User: The target is a bacterial heavy metal transport/detoxification protein: MARYLLKVPDISCNHCKMRIQKALEEIGEKDFEVKVAEKEVIIDTENIEKVVKKLEEIDYPVEQAIIQ

The starting antibody Fv, numbered sequentially along each chain, is: VH: QVQLQESGPGLVKPSETLSLTCTVSGGIDITYQWSWVRQPPGKGLEWIGYILFGVVKKYNPSLKSRLTISVDMSKSQFSLTLSSATAADTAVYYCARFNQINEEYGYDYWGQGTLVTVSS VL: DIVMTQSPLSLPVTPGEPASISCRSSQSVLYSSGYNFLAWYLQKPGQSPQLLIYLASNRASGVPDRFSGSGSGTDFTLKISRVEAEDVGVYYCMQSLDLPFTFGQGTRLEIK

The predicted pose of the binder on its target:
Amino acid sequence: MARYLLKVPDISCNHCKMRIQKALEEIGEKDFEVKVAEKEVIIDTENIEKVVKKLEEIDYPVEQAIIQ
Amino acid sequence: QVQLQESGPGLVKPSETLSLTCTVSGGIDITYQWSWVRQPPGKGLEWIGYILFGVVKKYNPSLKSRLTISVDMSKSQFSLTLSSATAADTAVYYCARFNQINEEYGYDYWGQGTLVTVSS
Amino acid sequence: DIVMTQSPLSLPVTPGEPASISCRSSQSVLYSSGYNFLAWYLQKPGQSPQLLIYLASNRASGVPDRFSGSGSGTDFTLKISRVEAEDVGVYYCMQSLDLPFTFGQGTRLEIK
Repeated sequence: MARYLLKVPDISCNHCKMRIQKALEEIGEKDFEVKVAEKEVIIDTENIEKVVKKLEEIDYPVEQAIIQ
Repeated sequence: QVQLQESGPGLVKPSETLSLTCTVSGGIDITYQWSWVRQPPGKGLEWIGYILFGVVKKYNPSLKSRLTISVDMSKSQFSLTLSSATAADTAVYYCARFNQINEEYGYDYWGQGTLVTVSS
Repeated sequence: DIVMTQSPLSLPVTPGEPASISCRSSQSVLYSSGYNFLAWYLQKPGQSPQLLIYLASNRASGVPDRFSGSGSGTDFTLKISRVEAEDVGVYYCMQSLDLPFTFGQGTRLEIK
């Protein structure tokens, strides 16, 4: 389990946030925050690869990550 | 400790594909950006791109249409291909690890570099 | 692209004297986290680049304390308090806030 700050530049609105939230919930993630203004996803996960792949699938690719 | 070593042909003909491999002793941790940077002779450094988490690929827009970066986790290798090579692609090519996580934030390990000449 | 501009491009220095290199970015490299995503590298003759300073002001492991980095936003400085012969090479600043990552043109430090 590690905490990641994911930069997701295609986040632009609350609809983007809701799509991302739904997608992360579908893969079983529980501890995350989508920050629209910052274009970030903050997530605690044991499987960052699965998270990144899911976000790419819904057209919100991760550009960079920072482990916190 | 981590060591990076570039390998591949030093001479490439124009219009052909430039192909390089970086072998990483100590293994490829997917939380780093596994990157390529090049330096034309006598000139500065140019960022090429990276692979992150084994799946996130980011490329310099100036090269994106010709560029592929990939990773083979079983061989602890990542690679670069640049199609339709021209004389402008002549450079020393470095592989490097970008640390974005728990230590010194930046390119903390570099290969020794390999000169690739694109010439008839 | 964020353009990184270094000055001077050539820096002859007498051993034992200080040196100062400026790096200016075309856009702020200060992120909302409070970090400046600015690094300094030294490329000694015939060698690969090596990390000197990360996040504008932190020395990398093994880097002597005569090297210091400062600045924020768009204006950054690398200082060497007392230049030694082993410091000869080309110094590059680099931003890692936005893709593509970009380097300055380099500053060639030479002993005169």

Expert: All structures and effects described here are a model's predictions, unverified by measurement.

User: What's the likely effect of VH Q100K?

Expert: Likely a large loss in binding. In CDR-H3, Gln100 rests against target Ala65 and hydrogen-bonds to its backbone. Lysine may be unable to replace that amide, but the variant has no reliable pose to confirm this.

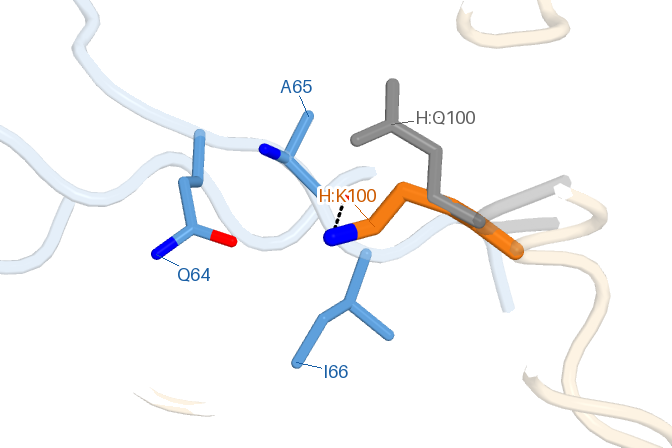
VH Q100K, with the old side chain gray, the new one orange, and target Gln64, Ala65 and Ile66 blue. The close-ups each come from a single predicted structure, whose polar contacts are dashed; the text counts only contacts that most of the models share.

User: Evaluate the effect of VH F53I on affinity.

Expert: Predicted affinity decreases sharply. Phe53 in CDR-H2 covers a hydrophobic patch of target Tyr4, Ile48, Val52 and Ala65. The variant's placement is uncertain, but isoleucine is probably too small to span it.

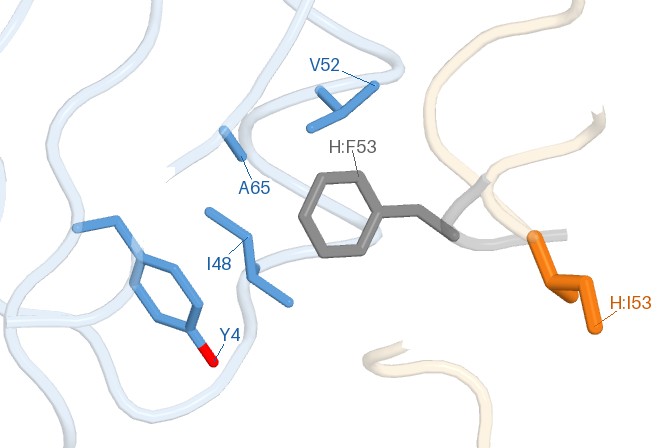
VH F53I overlaid on the parent's pose, with target Tyr4, Ile48, Val52 and Ala65.

User: State how VH F53R alters the interaction.

Expert: The modelled interaction is diminished, though less than with isoleucine. No dependable pose emerges; arginine has reach, but its charge presumably suits the patch poorly.

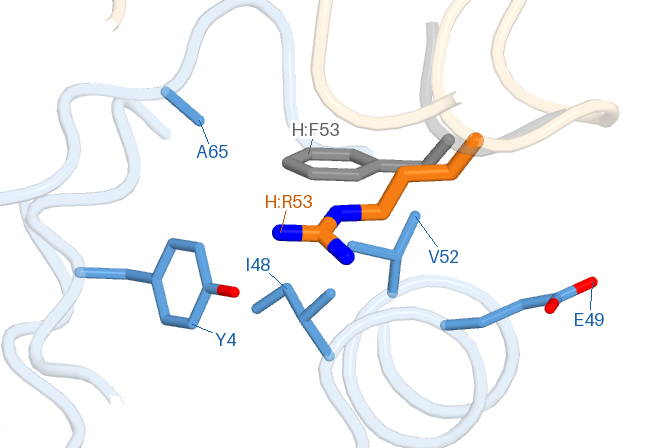
VH F53R overlaid on the parent's pose, with target Tyr4, Ile48, Glu49, Val52 and Ala65.

User: Is VH F53L a stronger or weaker binder than the parent?

Expert: Much weaker, the prediction says, again without a trustworthy pose. Leucine is hydrophobic too, so the ring's size and flatness seem to matter. Phe53 stays.

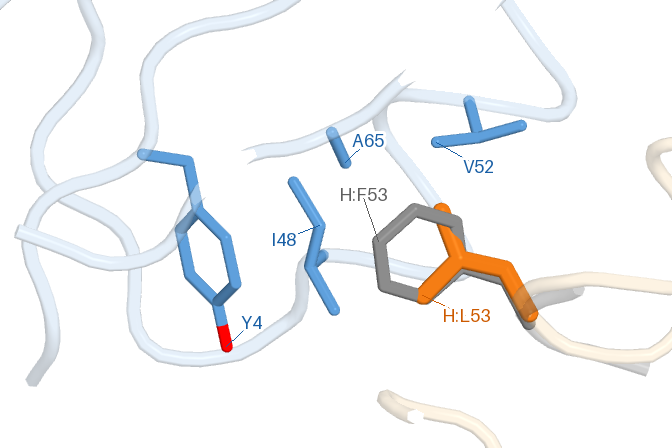
VH F53L with target Tyr4, Ile48, Val52 and Ala65.

User: Does VH T31M bind less or more avidly than the parent?

Expert: About equally avidly, as computed. Thr31 in CDR-H1 touches target Ile67, and methionine also reaches Tyr4 and Ile48. The extra contact brings no evident benefit, and the parent is unchanged.

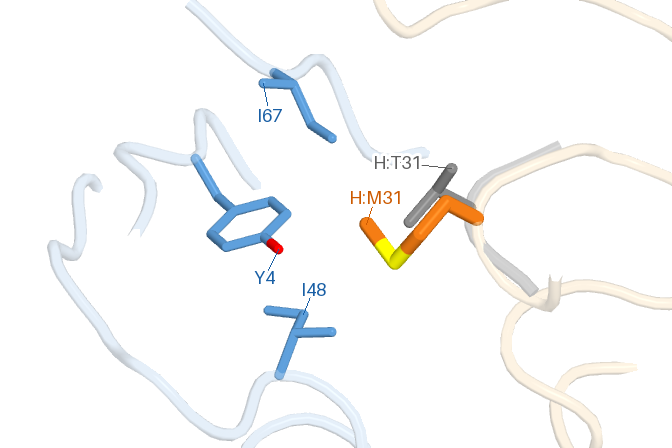
VH T31M with target Tyr4, Ile48 and Ile67.

User: What's the likely effect of VL F101Y?

Expert: Likely a gain in binding. Phe101 in CDR-L3 lies against target Gln64, and tyrosine's hydroxyl makes a hydrogen bond there, plausibly a better match for an amide. Elsewhere, VH Asn102 and Tyr105 gain hydrogen bonds to target Ile67 and Gln64 respectively, while VH Phe53 loses some packing. This becomes the parent.

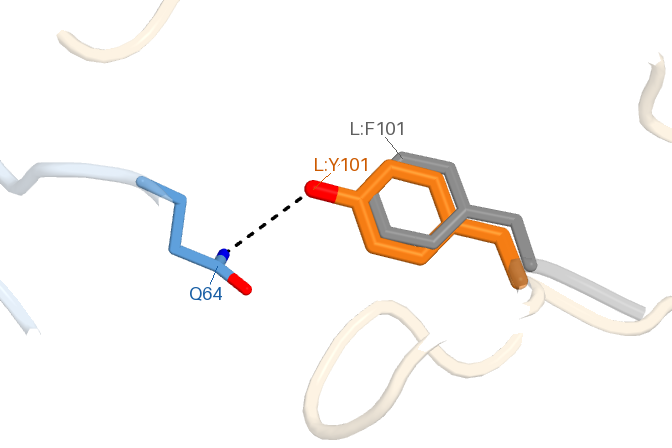
VL F101Y with target Gln64.

User: Evaluate the effect of VH T31N plus VH V55R on affinity.

Expert: Predicted affinity increases. Asn31 keeps threonine's contact with target Ile67 and adds packing and a hydrogen bond to Tyr4. In CDR-H2, Val55 only grazes target Val52 and Glu56, whereas arginine lies along Val52 and Lys53 and forms a salt bridge with Glu56. VH Phe53 also packs more fully, though some hydrogen bonds elsewhere disappear. Either mutation could be responsible, and both carry forward.

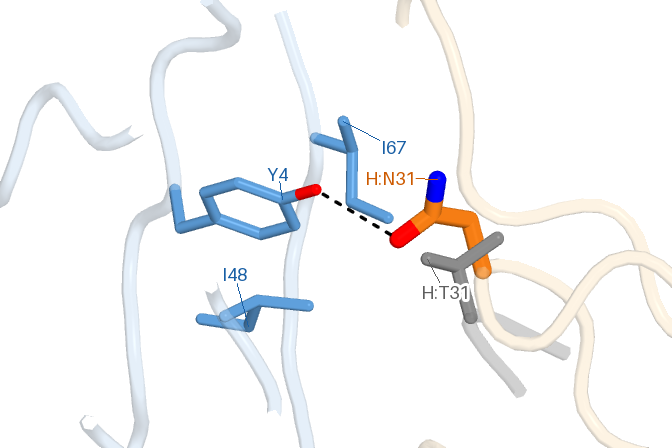
VH T31N with target Tyr4, Ile48 and Ile67.

User: State how VH V56Q alters the interaction.

Expert: The computed interaction is greatly diminished. Val56 in CDR-H2 brushes target Val52, Val62 and Glu63; glutamine presses on Val52 and hydrogen-bonds to Glu56. VL Leu99 loses contact with target Gln64, but the contacts don't explain so large a drop. The valine stays.

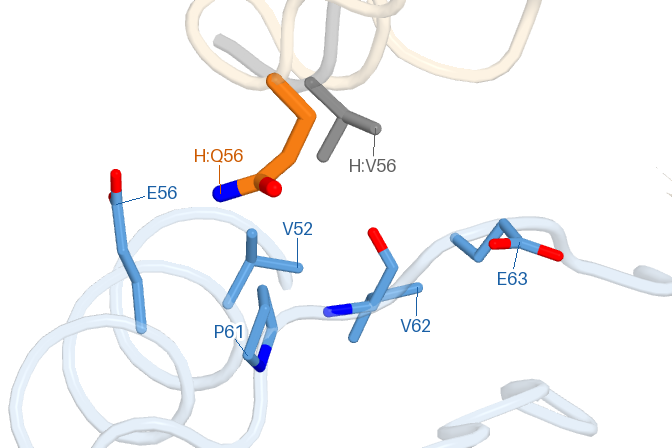
VH V56Q with target Val52, Glu56, Val62 and Glu63.

User: Is the variant with VH Y50E and VL L99N stronger or weaker than the parent?

Expert: Much weaker in the model. Tyr50 in CDR-H2 hydrogen-bonds to the backbone of target Glu63, while glutamate finds no lasting contact, perhaps repelled by that acid. In CDR-L3, Asn99 trades leucine's packing against target Glu63 and Gln64 for a hydrogen bond to Glu63. Their effects can't be separated, and neither is kept.

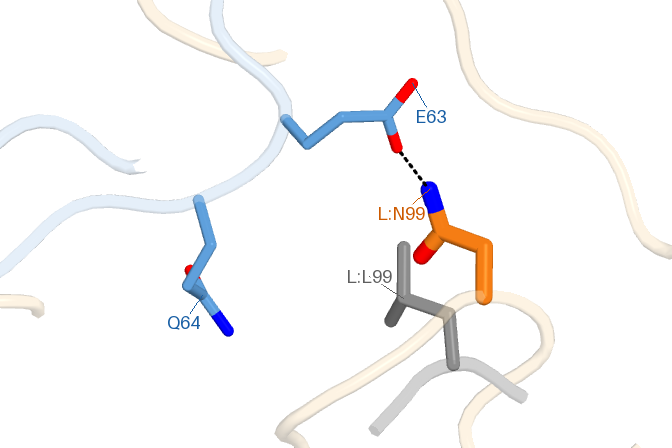
VL L99N with target Glu63 and Gln64.

User: Does VH K58H bind less or more avidly?

Expert: Far less avidly, by prediction. Like lysine, histidine at this CDR-H2 position contacts target Glu63, and it adds a hydrogen bond to the Val62 backbone. Losing a positive charge beside the glutamate may outweigh that. Lys58 remains.

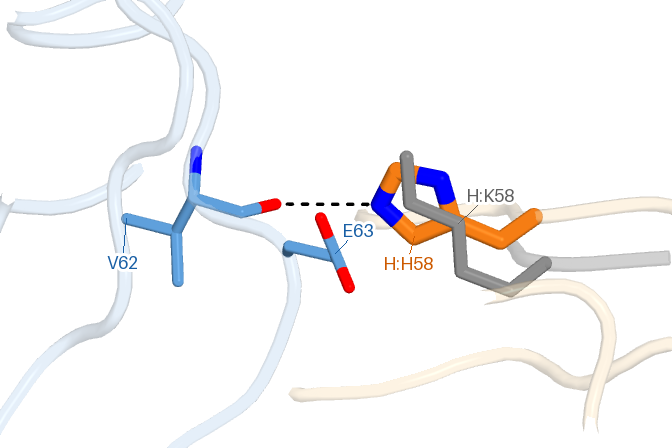
VH K58H with target Val62 and Glu63.

User: What's the likely effect of VH Y105Q?

Expert: A gain in binding is expected. Tyr105 in CDR-H3 hydrogen-bonds to the backbone of target Ala65 and leans on Ile66, whereas glutamine makes no persistent contact. VH Val56 settles against target Val62 and Glu63, so the interface may seat better, though the contacts give no clear explanation. This is the new parent.

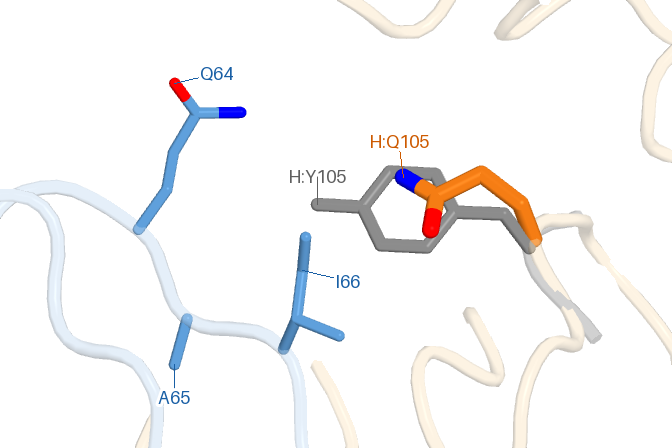
VH Y105Q with target Gln64, Ala65 and Ile66.

User: Evaluate the effect of VL Y31D on affinity.

Expert: Modelled affinity decreases steeply. Tyr31 in CDR-L1 sits against target Lys7 and Ile66 and hydrogen-bonds to Glu40. Aspartate forms a salt bridge with Lys7 but gives up the ring's packing and puts negative charge near Glu40, which probably costs more. Tyrosine is retained.

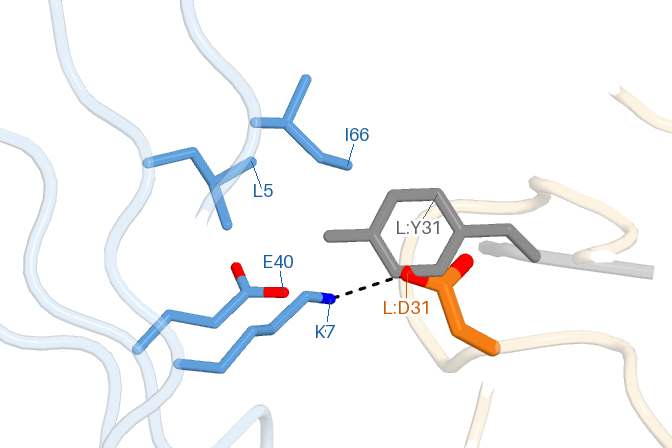
VL Y31D with target Leu5, Lys7, Glu40 and Ile66.

User: State how VH K58R together with VL S96R alters the interaction.

Expert: The predicted interaction is greatly diminished. Arg58 still touches target Glu63 but lacks the salt bridge lysine makes in this parent. In CDR-L3, Ser96 skims target Gln64, and arginine adds only glancing contact with Ala65 and Ile66. VH Val56 loses its packing and VH Asn102 its backbone bond. Either mutation may be at fault, and both are dropped.

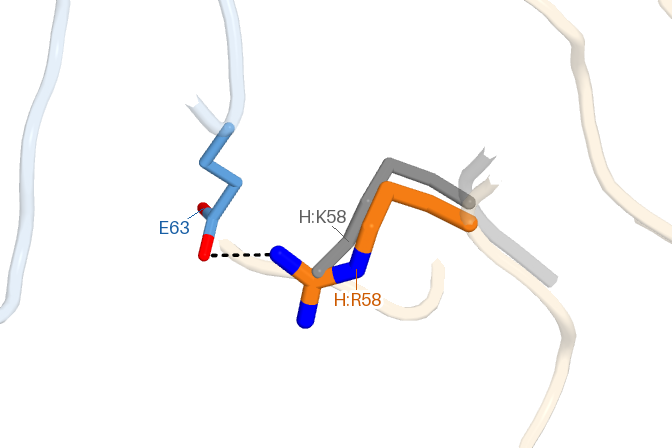
VH K58R with target Glu63.

User: Is VH R55V stronger or weaker than the parent?

Expert: Neither; it is predicted to be about on par. Valine loses the salt bridge to target Glu56 and contacts Glu49 and Lys53 instead of Val52 and Lys53. The bridge therefore seems dispensable here, although the parent keeps Arg55.

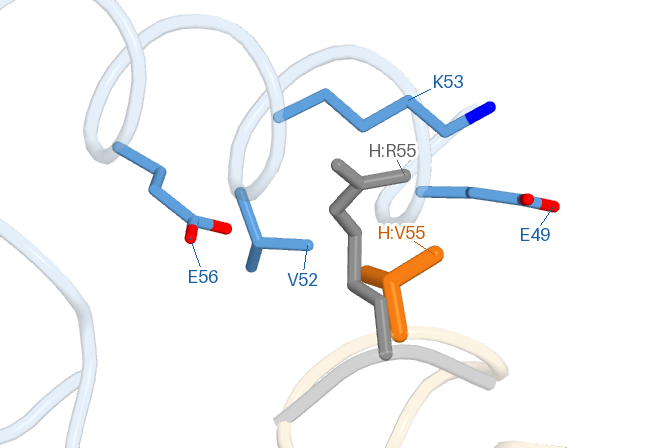
VH R55V with target Glu49, Val52, Lys53 and Glu56.

User: Does VL S96H bind less or more avidly?

Expert: Less avidly, as modelled. Histidine, like serine, scarcely reaches target Gln64, and VH Val56 loses its hold on target Val62 and Glu63. The added bulk may shift the fit, and serine stays.

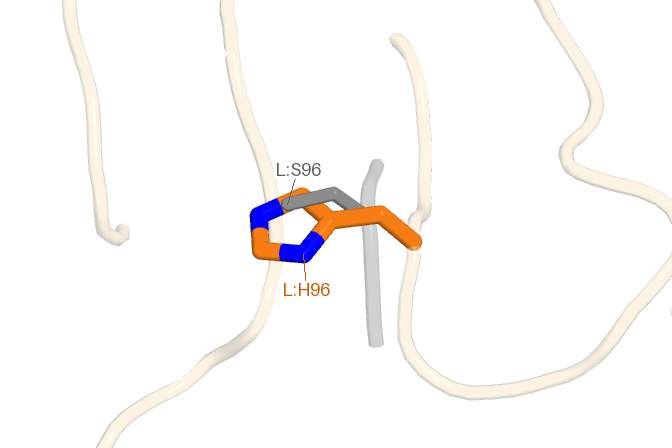
VL S96H, with no target residue near enough to draw.

User: What's the likely effect of VH N31M with VH R55K?

Expert: Likely a large loss in binding. Met31 touches target Tyr4 but loses asparagine's hydrogen bond to it and the Ile67 contact. Lys55 keeps the salt bridge to target Glu56 without arginine's packing on Val52 and Lys53. VH Phe53 also loses target Tyr4 and Leu6. Reduced packing may explain the result, but neither mutation alone can be blamed, and neither is kept.

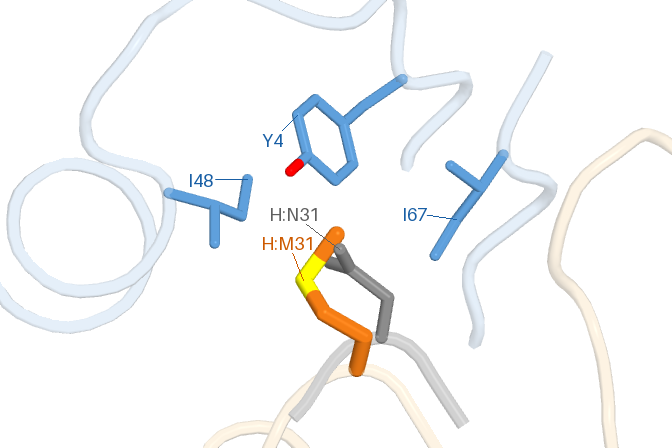
VH N31M with target Tyr4, Ile48 and Ile67.

User: Which design is best overall?

Expert: The one with VH T31N, V55R and Y105Q and VL F101Y, predicted to bind far better than the start, with a confidently modelled interface: VH: QVQLQESGPGLVKPSETLSLTCTVSGGIDINYQWSWVRQPPGKGLEWIGYILFGRVKKYNPSLKSRLTISVDMSKSQFSLTLSSATAADTAVYYCARFNQINEEQGYDYWGQGTLVTVSS VL: DIVMTQSPLSLPVTPGEPASISCRSSQSVLYSSGYNFLAWYLQKPGQSPQLLIYLASNRASGVPDRFSGSGSGTDFTLKISRVEAEDVGVYYCMQSLDLPYTFGQGTRLEIK

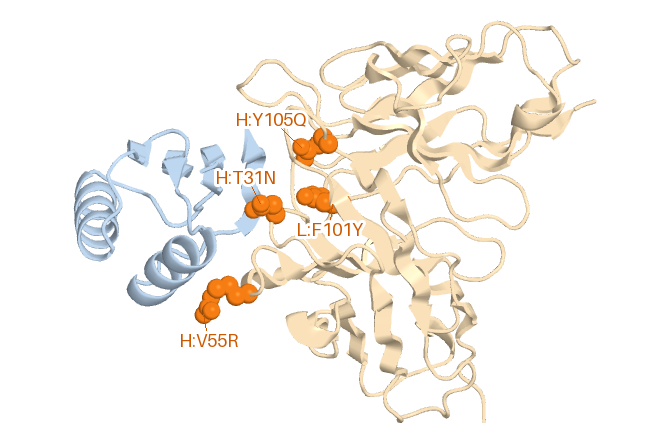
The final complex, with the target pale blue, the binder pale orange and side chains that differ from the start as orange spheres.

User: What does this target want from a binder?

Expert: The predictions favor aromatic side chains at the main anchors: VH Phe53 on the hydrophobic patch around target Tyr4, Ile48 and Val52, VL Tyr31 by target Lys7 and Glu40, and VL Tyr101 bonding to target Gln64. Along the target strand from Glu63 to Ile67, they favor glutamine at VH 100 and lysine at VH 58, and probably VH Tyr50 and VL Leu99, which are only changed together.

They also prefer small residues at VH 56 and VL 96, and glutamine over tyrosine at VH 105. VH 31 and 55 each tolerate a single swap, though the methionine and lysine pairing fares poorly. They argue against aliphatic or charged replacements for VH Phe53, an acid near target Glu40 and possibly Glu63, and assuming that an extra hydrogen bond or salt bridge improves a design.